Scientist: The surface this binder covers is a patch of helices and adjoining loops, with hydrophobic side chains lying among charged ones. The target is a succinate dehydrogenase flavin-adding protein from a hydrothermal vent metagenome, also annotated as the CptAB antitoxin.

Target sequence: MSDETSTSTLTGNTFENWRRKSLFLAKRGNLESELLLAKYLETLEEISVEKSKIFRAFLSENDQNLFRWLMTFDPKMPREAVRPPDKYTQLIQEIRENYLK

Starting 92-residue minibinder: SLSERILRRFERELRRTGDPEEAFRRAFRFARRELDRVDEDDREEALFEAFEALAEIAYEAGYSLYDVFQLLVREGKMSRKAVLKALLRYVQ

A model of the two together, with the target as the first chain:
Amino acid sequence: MSDETSTSTLTGNTFENWRRKSLFLAKRGNLESELLLAKYLETLEEISVEKSKIFRAFLSENDQNLFRWLMTFDPKMPREAVRPPDKYTQLIQEIRENYLK
Amino acid sequence: SLSERILRRFERELRRTGDPEEAFRRAFRFARRELDRVDEDDREEALFEAFEALAEIAYEAGYSLYDVFQLLVREGKMSRKAVLKALLRYVQ
Repeated sequence: MSDETSTSTLTGNTFENWRRKSLFLAKRGNLESELLLAKYLETLEEISVEKSKIFRAFLSENDQNLFRWLMTFDPKMPREAVRPPDKYTQLIQEIRENYLK
Repeated sequence: SLSERILRRFERELRRTGDPEEAFRRAFRFARRELDRVDEDDREEALFEAFEALAEIAYEAGYSLYDVFQLLVREGKMSRKAVLKALLRYVQ
């Protein structure tokens, strides 16, 4: 079955519905993870279908992993116990950079 | 720099006591006092410098980055959002 791997982008009402549900799902983490995720989602104006799926997969990870990957992984002193899966590396960097802006 | 001064304080206390946890606590209290004396315009950068040094020595004392974050917020009375920015800057 073909999937939505096209380069299409969620915009308009489709994007807003996706964002609103994502914000709801992000409120299950610890306070610090919630702050990072919420700011990322609130400043986002659109998202590709591919990235939206990666973000939702990220939100489906358990709260301890989200916390470790967002809050404690230090690429300058990488530790295997807190290393994120490669598929999330770019997303985590974007979330962190957006919060620091 | 504040970061270097905190690291030197930790090293001195560690040599004196032989106790990494005590040395860390001494370095933390030193950092807190120095941060209280920083002008508001310089506070964000000073907080980052303090976080950087404390995070580095925390590893030797058995503390996590989150422990450093919590100490600065709870005992250091620093803004949660400000310390979060320092932590994120450190791990970026």

Colleague: All structures and binding outcomes here are computed, not measured. Each trial is compared with the reference, the best design so far.

Scientist: The first trial makes the binder swaps L84Q and Q92M. L84, in helix 5, rests against target E32, L36, M71 and Y99, while Q92 only grazes the target. Does this render the binder less effective?

Colleague: Yes, it is predicted to be less effective, and no reliable pose emerges. Glutamine probably suits those largely hydrophobic surroundings poorly, though Q92M may contribute.

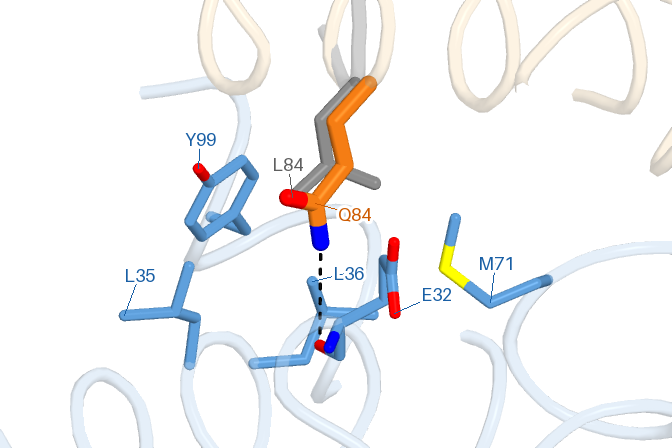
L84Q near target E32, L36, M71 and Y99, with the old side chain gray, the new one orange and target residues blue. Here and below, any dashes link polar atoms that lie close in one sampled model; the text follows the consensus of the predictions, so the two can differ.

Scientist: Next come F69W and R80E. F69, in helix 4, leans on target E32. R80, in helix 5, forms a salt bridge with that glutamate and touches target L31. Do they help or hurt?

Colleague: They hurt predicted binding, leaving the pose uncertain. A negative charge facing target E32 likely repels it, and tryptophan may add crowding.

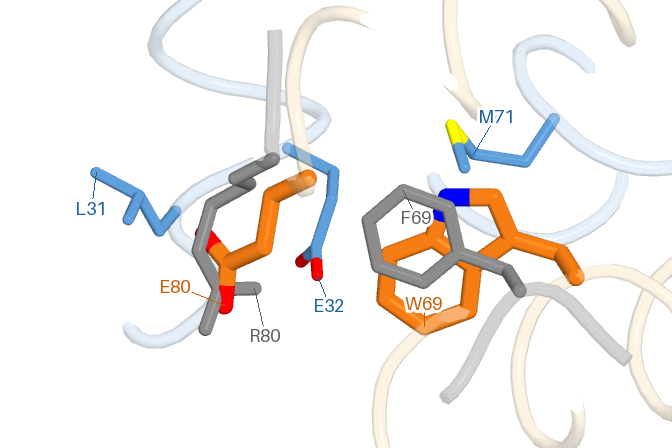
R80E and F69W near target L31, E32 and M71.

Scientist: Are L84E and V91R harmful or helpful? L84 sits in that hydrophobic patch, and V91 touches target D74 and R96, hydrogen-bonding to the latter through its backbone.

Colleague: Harmful in the prediction, with no dependable pose. Burying charge is costly, and each new side chain could face a like charge on the target, E32 or R96.

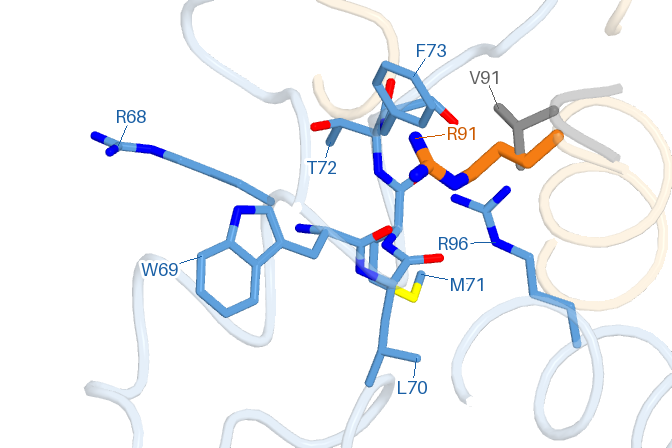
V91R, laid onto the earlier design's pose, near target M71, F73 and R96.

Scientist: In helix 4, L65 brushes target T72 and F69 leans on target E32. Would L65S with F69L hurt the binder's grip?

Colleague: No, it should improve it, and this becomes the reference. L69 still meets target E32, while S65 has no steady partner. Binder K85, Y90 and V91 actually lose contacts, so the contacts don't explain the gain.

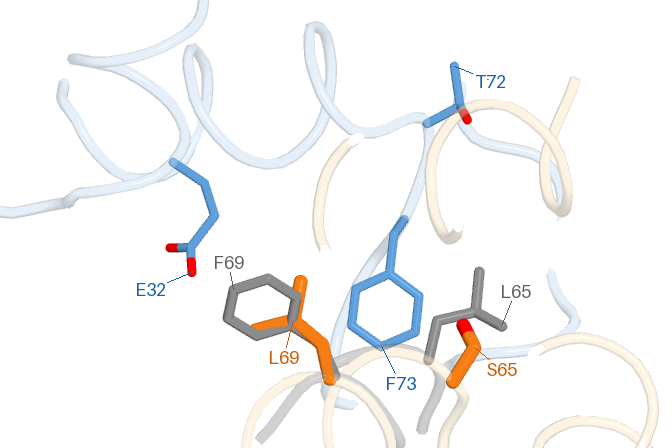
F69L and L65S near target E32, T72 and F73.

Scientist: Loop residue M78 has no consistent target contact, and V91 now just grazes target M71. Will M78F and V91Q let the binder engage more strongly?

Colleague: Yes, far more strongly by prediction, and both carry forward. Q91 hydrogen-bonds to target R96 and the backbone of target M71 and F73, also resting against F73. Binder E56, Y59 and S65 gain contacts with target K76, M77 and D74, respectively. F78 makes no steady contact, so the likelier cause is glutamine's amide, which both donates and accepts hydrogen bonds.

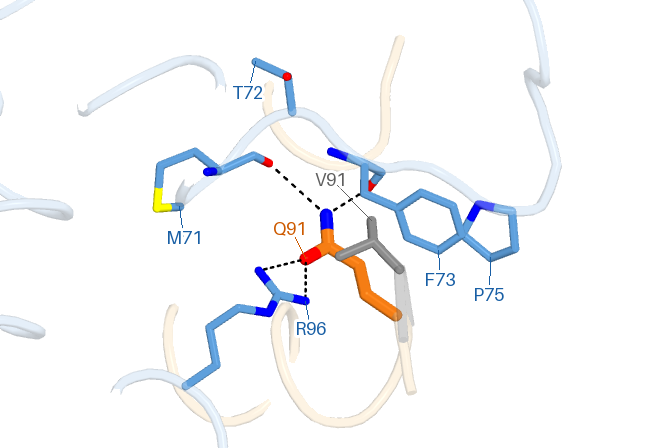
V91Q near target M71, F73 and R96.

Scientist: Y59, in helix 3, lies against target K76 and M77. L84 touches target E32, L35, L36, M71 and Y99. Do Y59S and L84R render the binder less effective?

Colleague: Yes, far less effective in the model, with no convincing pose. Arginine probably fits the hydrophobic patch badly, though losing the tyrosine ring could also matter.

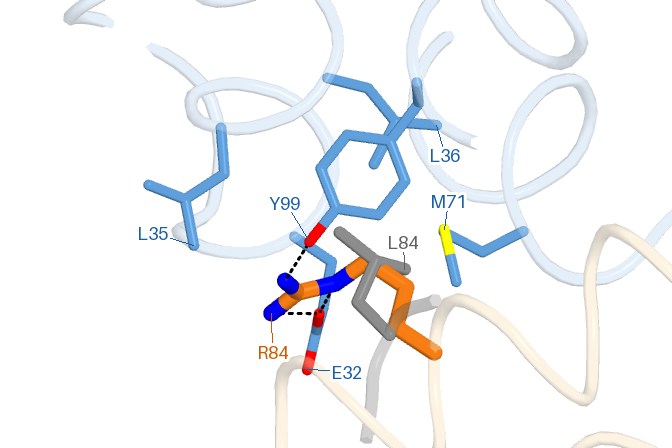
L84R near target E32, L35, L36, M71 and Y99.

Scientist: In helix 5, V83 has no steady partner and L87 barely reaches target M71. Do V83T and L87M help or hurt?

Colleague: They help predicted binding, giving a new reference. M87 settles against target M71, perhaps because methionine is longer and more flexible, while T83 still has no steady partner. The gain comes despite Y90 leaving target P75 and Q91 losing its bond to target F73.

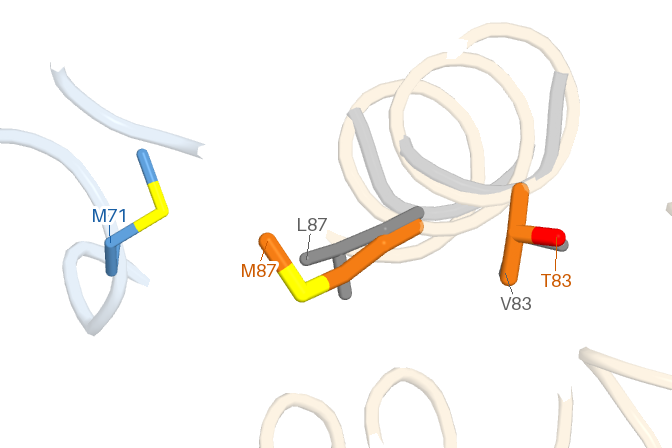
L87M and V83T near target M71.

Scientist: Y59 now lies on target M77 and P78, and L88 nestles among target L36, R96, Y99 and L100. Are Y59N and L88G harmful or helpful?

Colleague: Very harmful, the prediction suggests, and the pose becomes uncertain. Glycine removes a hydrophobic side chain and tends to destabilize helices, making L88G the likelier cause.

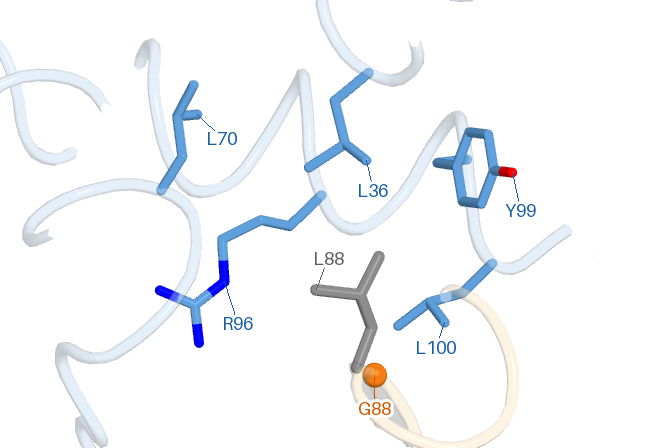
L88G near target L36, R96, Y99 and L100.

Scientist: K81 touches target L35 and makes a backbone hydrogen bond to target Y99. Q91 bonds to target M71 and R96 and touches D74. Would K81W with Q91L hurt the grip?

Colleague: Yes, it is expected to weaken binding greatly. W81 keeps the backbone bond and trades target L35 for packing on Y99. L91 touches target D74 and R96 but makes no hydrogen bonds. That loss may outweigh the new backbone bonds from Y90 and Q92 to target K76.

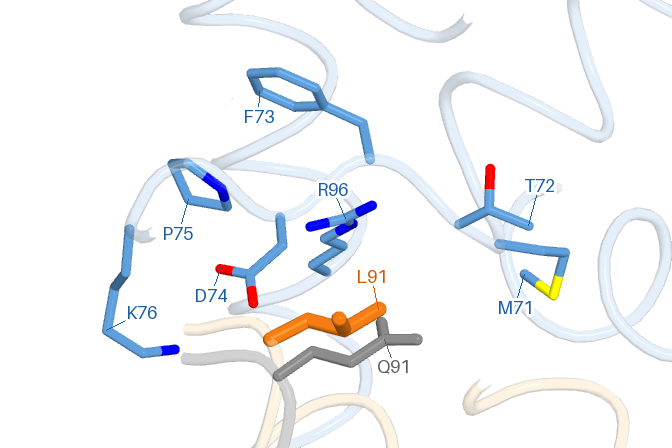
Q91L near target M71, D74 and R96.

Scientist: With Y59 on target M77 and P78, and L69 on target E32, will Y59Q and L69Y let the binder engage more strongly?

Colleague: No, far less strongly, as modelled. Q59 only skims target K76. Y69 gains a hydrogen bond to target E32, but binder Y66 loses its bonds to target N30 and E32 and its contact with M71. The bulkier residue may displace its neighbor, so a new bond can be a net loss.

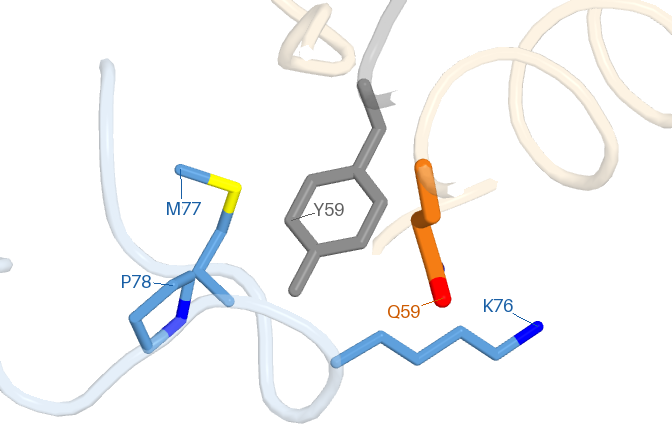
Y59Q near target K76, M77 and P78.

Scientist: E52, in helix 3, has no steady partner. R80 touches target L31 and L35 and pairs with E32. Do E52M and R80F render the binder less effective?

Colleague: Yes, predicted binding falls sharply. M52 finds no steady partner either. F80 touches the same target residues but cannot form the salt bridge, and Y66 and L69 lose contacts nearby. Packing alone seems a poor substitute for the charge pair.

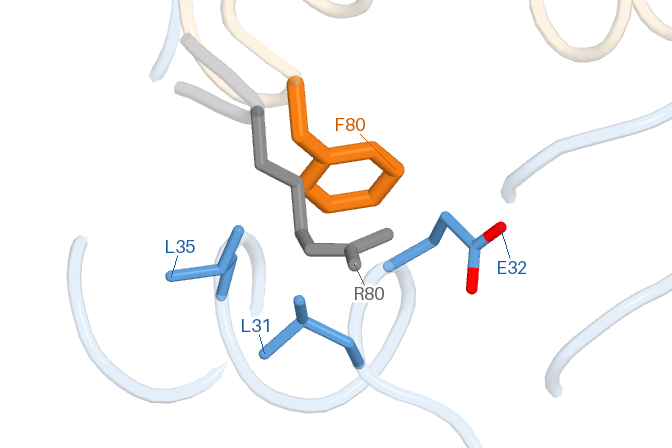
R80F near target L31, E32 and L35.

Scientist: Do K81R and L84K help or hurt? K81 meets target L35 and Y99, and L84 fills the patch around target L36 and M71.

Colleague: They hurt badly in the prediction, with no trustworthy pose. K81R preserves charge, so suspicion falls on L84K, which puts a charge among hydrophobic groups.

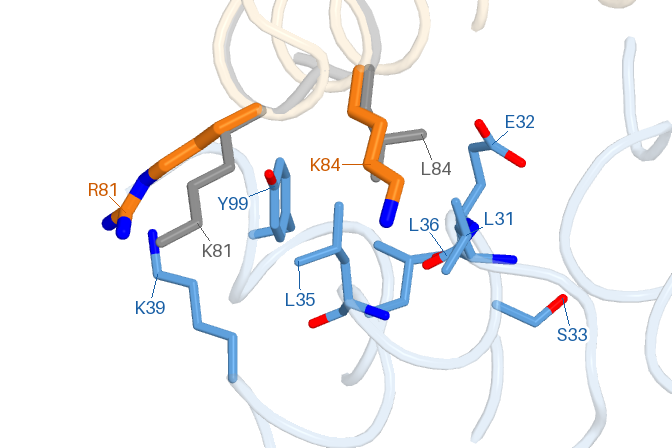
L84K and K81R, laid onto the earlier design's pose, near target E32, L35, L36 and Y99.

Scientist: T83 has no steady contact, while Q91 hydrogen-bonds to target M71 and R96. Are T83I and Q91V harmful or helpful?

Colleague: Very harmful to computed binding. I83 gains no steady contact, V91 keeps only the contact with target D74, and K85 leaves target Y99. Valine's side chain cannot replace the amide's bonds, which probably explains much of the drop.

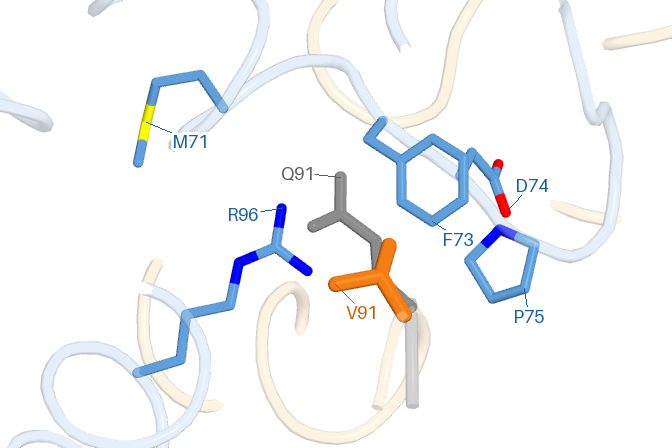
Q91V near target M71, D74 and R96.

Scientist: R80 pairs with target E32, and L84 reaches across the patch to target L36 and M71. Would R80Q with L84I hurt the grip?

Colleague: Yes, modelled binding is much weaker, although Q91 regains its bond to target F73. Q80 keeps its packing but offers E32 only a neutral hydrogen bond. I84 loses target L36 and M71, perhaps because it branches closer to the backbone. Either swap could be responsible.

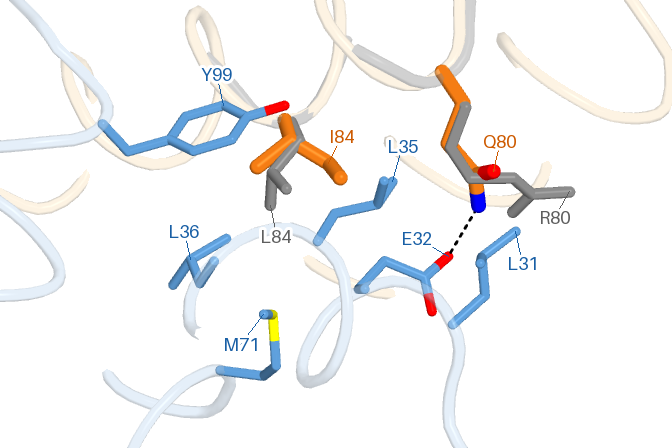
L84I and R80Q near target E32, L35, L36 and M71.

Scientist: Y90 grazes target D74 and K76, beside Q91 with its bonds to target M71 and R96. Will Y90Q and Q91V let the binder engage more strongly?

Colleague: No, the prediction is far weaker. Q90 gains a backbone bond to target K76, but V91 again only touches target D74. A similar drop with a different accompanying swap strengthens the case for glutamine at 91.

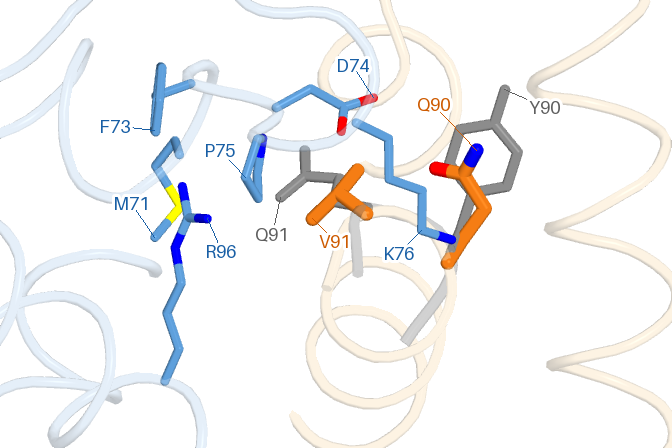
Q91V and Y90Q near target M71, D74, K76 and R96.

Scientist: Y66 hydrogen-bonds to target N30 and E32 and lies against F67 and M71. Q92 touches target L100. Do Y66R and Q92V render the binder less effective?

Colleague: Yes, less effective, as computed. R66 holds no steady contact, V92 barely reaches target L100, and L88 loses target R96. Tyrosine's combination of ring and hydroxyl probably suits this mixed surface better than arginine does.

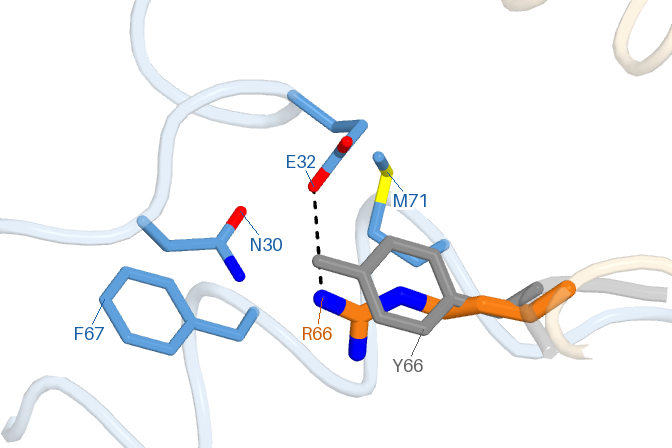
Y66R near target N30, E32, F67 and M71.

Scientist: Y59 rests on target M77 and P78, and S65 skims target D74. Do Y59V and S65N help or hurt?

Colleague: Neither. Predicted binding is about the same, and the reference stays. V59 has no steady contact, and N65 still skims target D74. The tyrosine's packing looks dispensable, suggesting that the earlier drops involving position 59 owe more to the accompanying swaps.

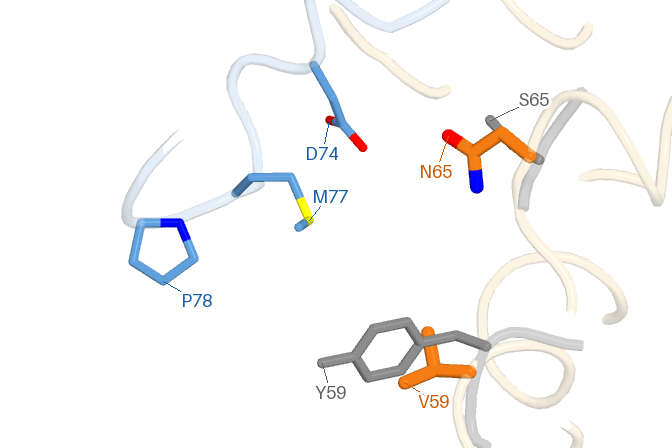
Y59V and S65N near target D74, M77 and P78.

Scientist: L84 contacts target E32, L35, L36, M71 and Y99, and K85 lies along target Y99 and L100. Are L84M and K85F harmful or helpful?

Colleague: Very harmful, according to the prediction. M84 loses target M71, and F85 keeps only target L100. L88 also leaves target L36, and Q91 loses its bond to target M71. Shape may matter as well as hydrophobicity at 84, though K85F could share the blame.

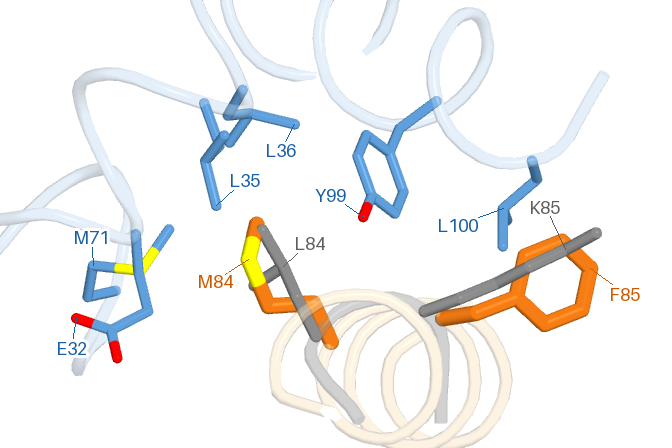
L84M and K85F near target L36, M71, Y99 and L100.

Scientist: Which design is best overall?

Colleague: The one carrying L65S, F69L, M78F, V83T, L87M and V91Q. It has a confidently modelled interface and is predicted to bind far better than the start.

Its sequence: SLSERILRRFERELRRTGDPEEAFRRAFRFARRELDRVDEDDREEALFEAFEALAEIAYEAGYSSYDVLQLLVREGKFSRKATLKAMLRYQQ

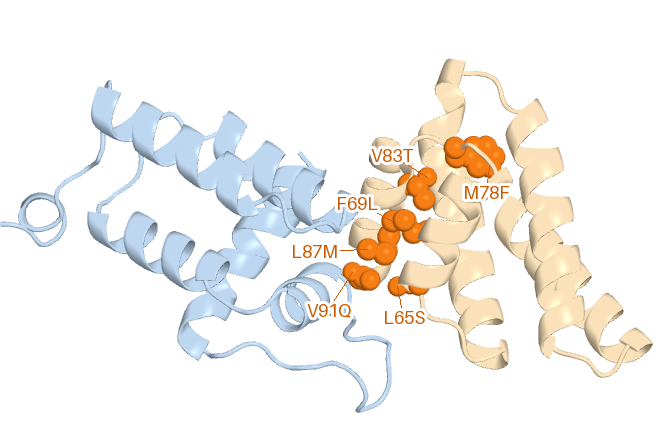
The final complex, with the target pale blue, the binder pale orange and side chains that differ from the start as orange spheres.

Scientist: So what does this target want from a binder?

Colleague: Since the swaps come in pairs, individual preferences are inferences. The predictions favor a hydrophobic face on helix 5, with leucines at 84 and 88 covering target L36 and Y99, and methionine at 87 reaching target M71. Around it they favor specific polar partners: arginine at 80 for target E32, tyrosine at 66 for target N30 and E32, and glutamine at 91 for target R96 and the M71 backbone. Position 69 seems to suit leucine, while 59 appears more tolerant.

They disfavor polar or charged side chains at 84, where even isoleucine and methionine appear in much weaker designs. They also argue against glycine at 88, aromatic bulk at 69, removing the positive charge at 80, and a purely hydrophobic side chain at 91.